User: The target is an IclR helix-turn-helix domain-containing protein from unclassified Candidatus Kentron.

Target sequence: MSERNMALEKALGILDLLMDHFTEGLTPMEIAKATGMSPPAVTRAIHTLRDTGHAEQMPENGRWRASHELARKATYILQSLDTARRRTEESLARITRT

Starting nanobody, numbered sequentially: QVQLVESGGGLVQPGGSLRLSCAASGFTFSRSLMNWYRQVPGQGLEWVTSIYSNGETMYADSVKGRFTVSRDNPKSTVSLQMNSLKPEDTGVYYCMAEDFTGGLVEHWGQGTQVTVSS

Expert: Every complex here is a model, and every binding outcome is computed from it rather than measured.

User: The first mutant combines L33F and F100Y. Binder L33 in CDR1 rests on target P39 and P40, and F100 in CDR3 on target T43 and H47. What happens?

Expert: Computed binding goes down sharply, and no reliable pose emerges. Both side chains grow, so crowding is plausible, but neither replacement can be singled out.

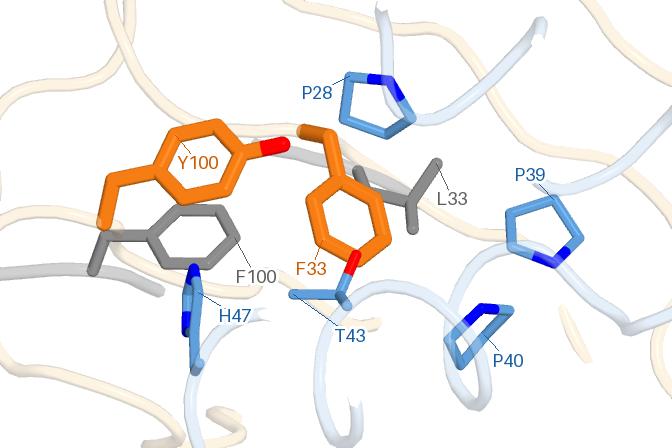
L33F and F100Y near target P39, P40, T43 and H47, with old side chains gray, new ones orange and target residues blue. In every panel, a dashed line is a polar contact in that particular model; a bond that most other predictions lack is treated as absent in the text.

User: What about N35F, where the CDR1 asparagine touches target P40?

Expert: It is predicted to bind far more weakly. The model cannot place it with confidence, perhaps because a phenyl ring needs more room than the proline leaves.

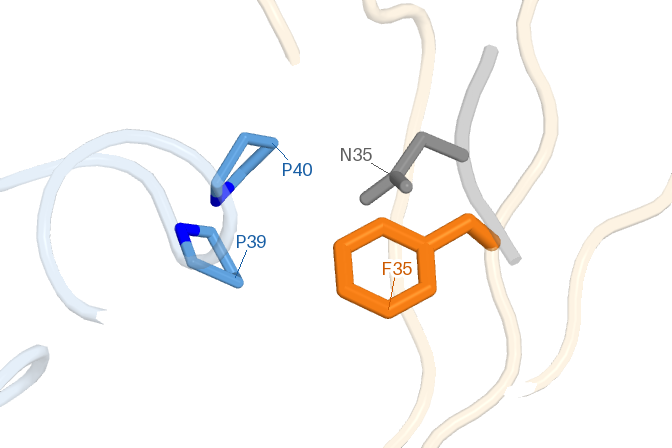
N35F beside target P39 and P40.

User: And Y52V with L104G? Binder Y52 in CDR2 lies against target M29 and P39, and L104 in CDR3 against target T43 and R44.

Expert: This mutant is a poorer predicted binder. It adopts another pose, with V52 grazing target P40 and the G104 backbone hydrogen bonding to target K10. Shrinking both side chains may remove packing that holds the original orientation.

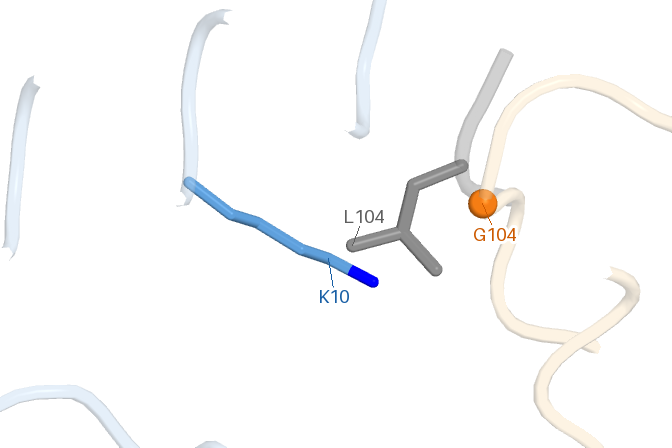
L104G near target K10, with the old binder laid onto the new pose.

User: Suppose L33F is paired with N35L, changing two neighbors of target P40.

Expert: Computed binding drops steeply, with no trustworthy pose. The surface meeting the prolines may not tolerate reshaping, though this pair cannot show which replacement matters.

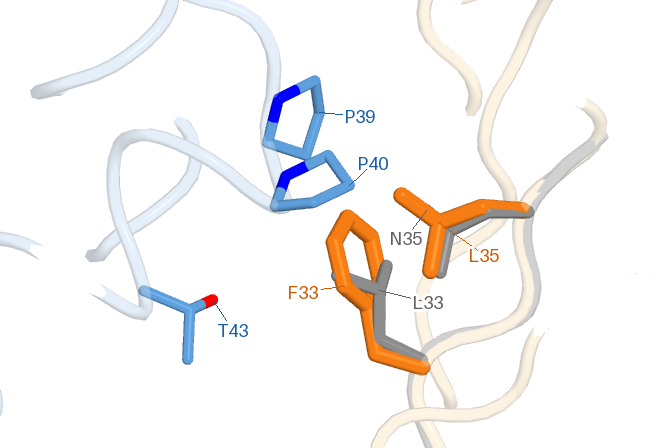
L33F and N35L near target P39, P40 and T43, overlaid on the earlier pose.

User: How do S32A in CDR1 and T57L in CDR2 fare? Neither original residue touches the target consistently.

Expert: The mutant is predicted to bind more tightly and becomes the running best. Binder A32 stays out of contact, while L57 brushes target M29. Binder Y52 gains target P28, and M58 loses target K33. CDR2 may settle differently, but the credit belongs to the pair.

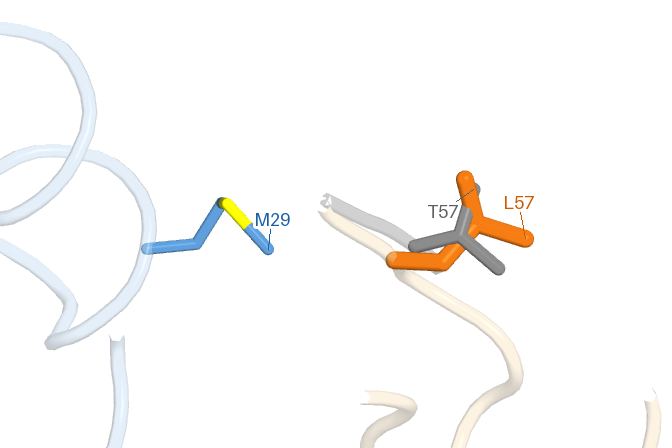
T57L beside target M29.

User: On that background, binder L104 touches target T43, R44 and H47. What does L104Q do?

Expert: Computed binding goes down. Glutamine still packs against T43 and R44 and hydrogen bonds to H47, which suggests that a polar bond does not make up for leucine's nonpolar surface.

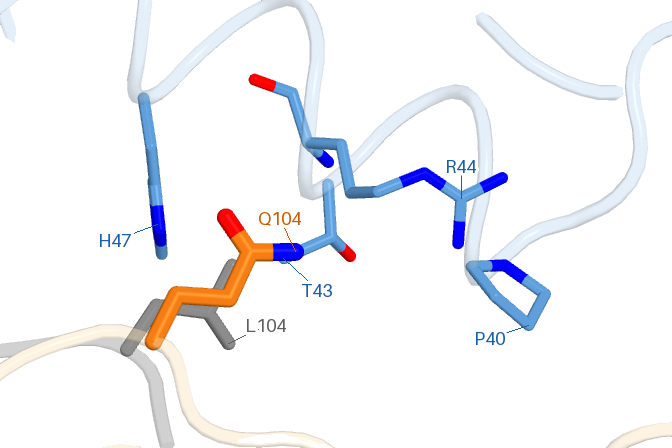
L104Q among target P40, T43, R44 and H47.

User: What of R31T, at a CDR1 arginine with no lasting target contact?

Expert: It gives a better predicted binder and joins the running best. Threonine makes no lasting contact either, so the contacts leave the gain unexplained.

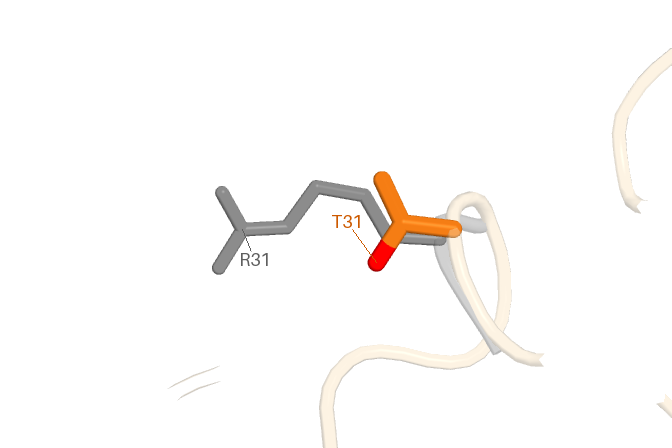
R31T, with no target residue close enough to draw.

User: Binder L57 only skims target M29. How does L57W compare?

Expert: Computed binding is about level, so leucine stays. Tryptophan also just skims M29, so its extra bulk apparently finds little to pack against.

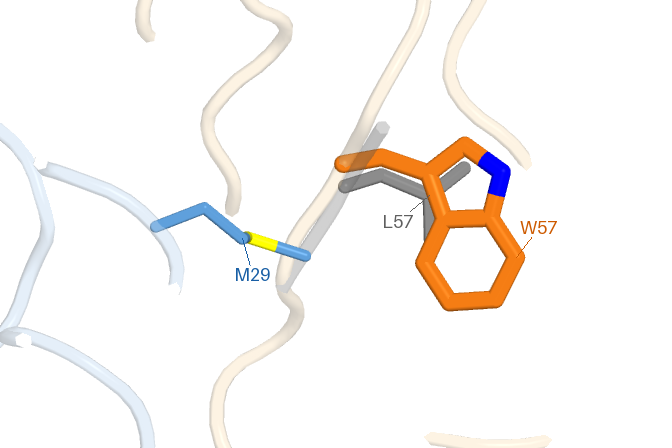
L57W beside target M29.

User: And F100T, replacing the ring that lies on target T43 and H47?

Expert: Predicted binding hardly moves, and the running best keeps phenylalanine. Threonine only grazes H47, and binder E106 loses its packing on target R44. The ring seems less important than its contacts imply.

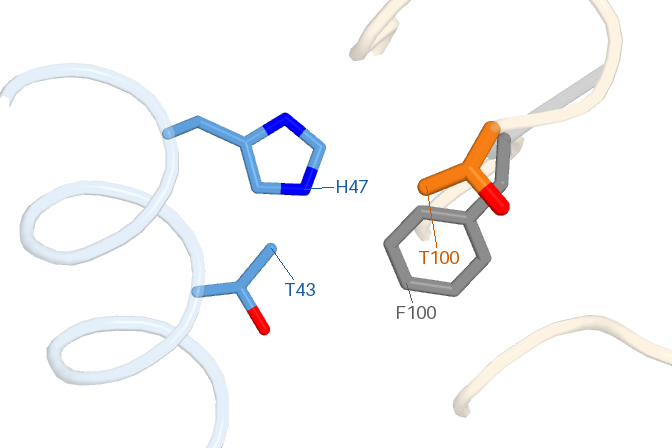
F100T near target T43 and H47.

User: What does N35L do alone, at the asparagine against target P40?

Expert: It makes a much poorer predicted binder, without a dependable pose. Leucine is only modestly bulkier, so asparagine's shape or polarity may matter as well as its size.

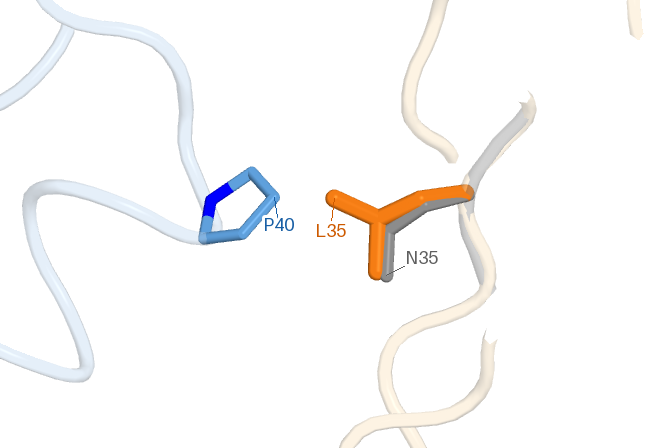
N35L near target P40, overlaid on the earlier pose.

User: How about L104N, at the leucine touching target T43, R44 and H47?

Expert: This mutant is predicted to bind more weakly. Asparagine packs on H47 and hydrogen bonds to it but leaves T43 and R44, and binder E106 stops packing on R44. As with glutamine, an amide seems a poor substitute for hydrophobic packing.

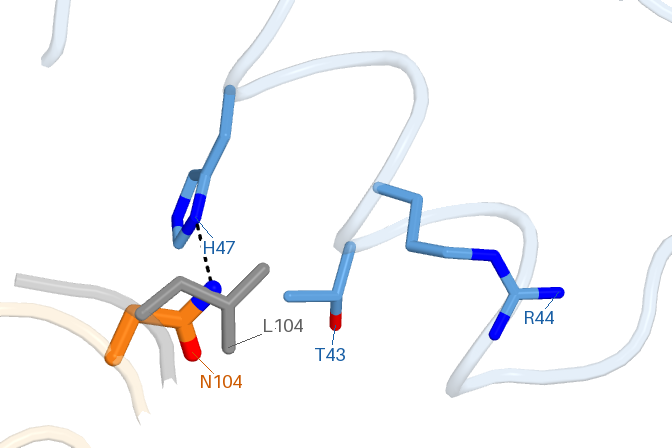
L104N near target T43, R44 and H47.

User: Consider N35K with E106M. Binder N35 meets target P40, while E106 in CDR3 packs on target R44 and forms a salt bridge with it.

Expert: Computed binding falls a long way, and the pose is uncertain. Lysine brings length and charge to a nonpolar proline, and methionine cannot form the salt bridge. Either or both could be responsible.

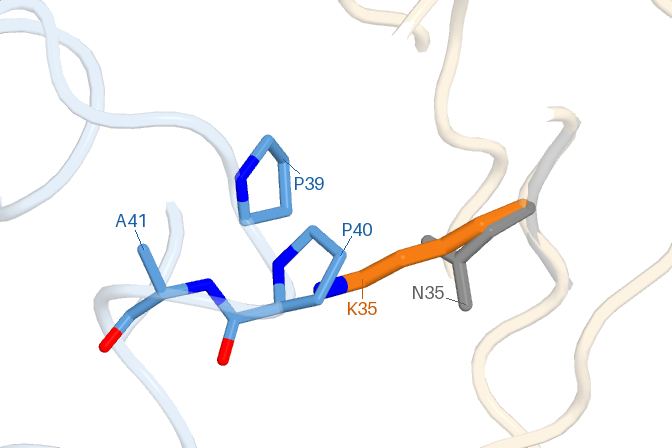
N35K near target P39, P40 and A41, overlaid on the earlier pose.

User: Binder E56 in CDR2 packs against target M29. What follows from E56T?

Expert: The mutant is predicted to bind much more weakly. Threonine still packs on M29, so the contacts do not account for the loss. Glutamate's reach or charge may matter.

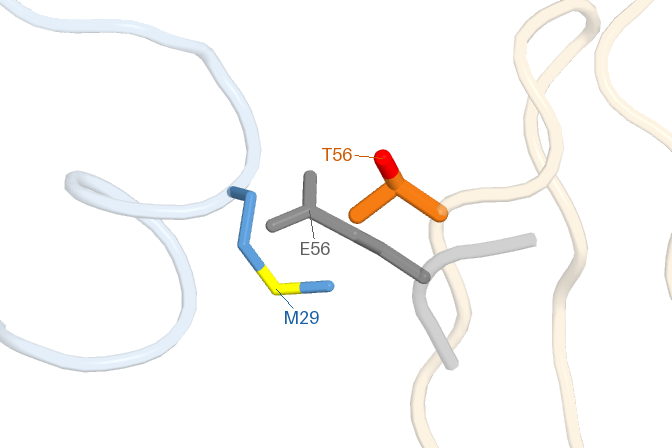
E56T beside target M29.

User: And Y52F, where the tyrosine covers target P28, M29 and P39?

Expert: Computed binding goes up, and F52 enters the running best. The ring keeps those contacts, although binder E98 loses its packing on target T43. This nonpolar patch probably suits a ring without a hydroxyl.

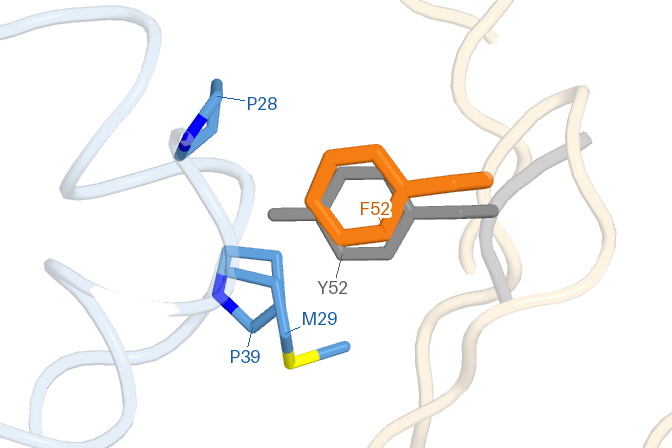
Y52F against target P28, M29 and P39.

User: What happens with N35Y, again at the asparagine touching target P40?

Expert: Predicted binding is far weaker, and no convincing pose appears. Phenylalanine, leucine and tyrosine each have this effect alone, consistent with a snug site favoring a compact polar residue.

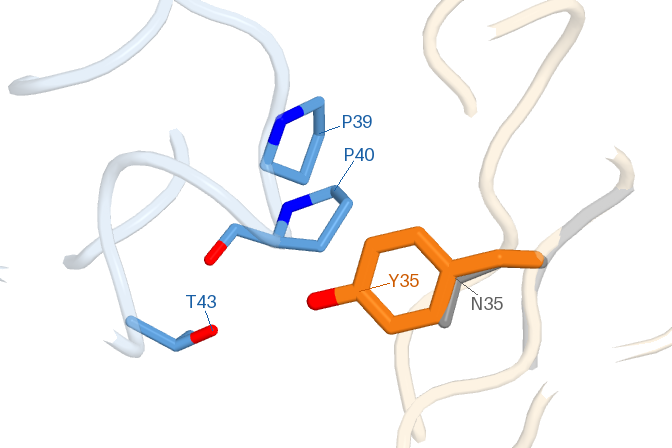
N35Y near target P39, P40 and T43, overlaid on the earlier pose.

User: And F52V with F100W? Binder F52 sits on target P28, M29 and P39, and F100 on target T43 and H47.

Expert: This is a far poorer predicted binder, which the model cannot position reliably. Valine may cover too little of the patch, or tryptophan may crowd the target's helix; the pair does not separate them.

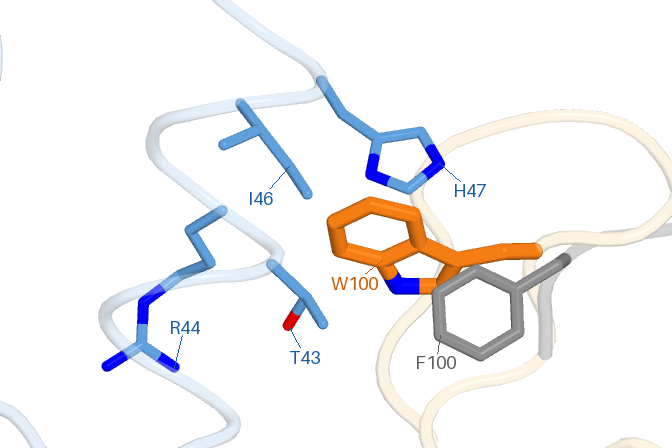
F100W near target T43, R44, I46 and H47, overlaid on the earlier pose.

User: Which design comes out best, and what does this target want?

Expert: The best carries R31T, S32A, Y52F and T57L. It is predicted to bind far more tightly than the start, with a confidently modeled interface.

Its sequence: QVQLVESGGGLVQPGGSLRLSCAASGFTFSTALMNWYRQVPGQGLEWVTSIFSNGELMYADSVKGRFTVSRDNPKSTVSLQMNSLKPEDTGVYYCMAEDFTGGLVEHWGQGTQVTVSS

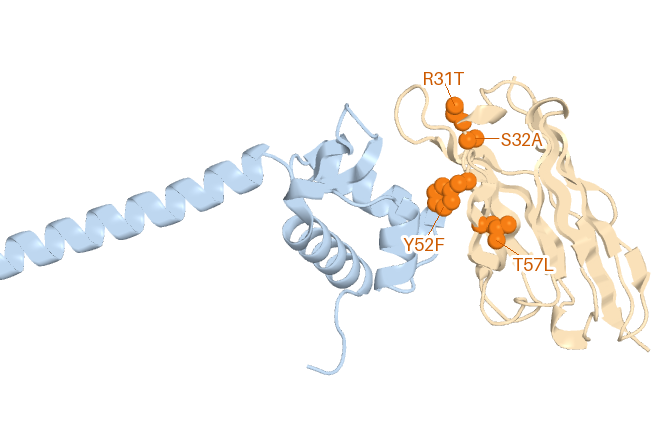
The final complex, with the target pale blue, the binder pale orange and side chains differing from the start as orange spheres.

The predictions favor a close fit around target P39 and P40, supplied by binder L33, N35 and S50 with framework Y37 and W47. Position 35 does best as asparagine, and both mutants containing L33F fare badly.

On target P28, M29 and P39, they favor phenylalanine at binder position 52, flanked by E56 on target M29 and M58 on target A32 and P39. Along the target helix bearing T43, R44 and H47, they favor hydrophobic L104. Binder E98 hydrogen bonds to T43 and E106 forms a salt bridge with R44, though neither is tested alone. Positions 57 and 100 are more forgiving, accepting tryptophan and threonine respectively, and T31 is favored without direct contact.

The predictions argue against bulkier residues at 35, threonine at 56 and amides at 104. Valine at 52 and larger rings at 100 also look unfavorable, but appear only alongside other replacements.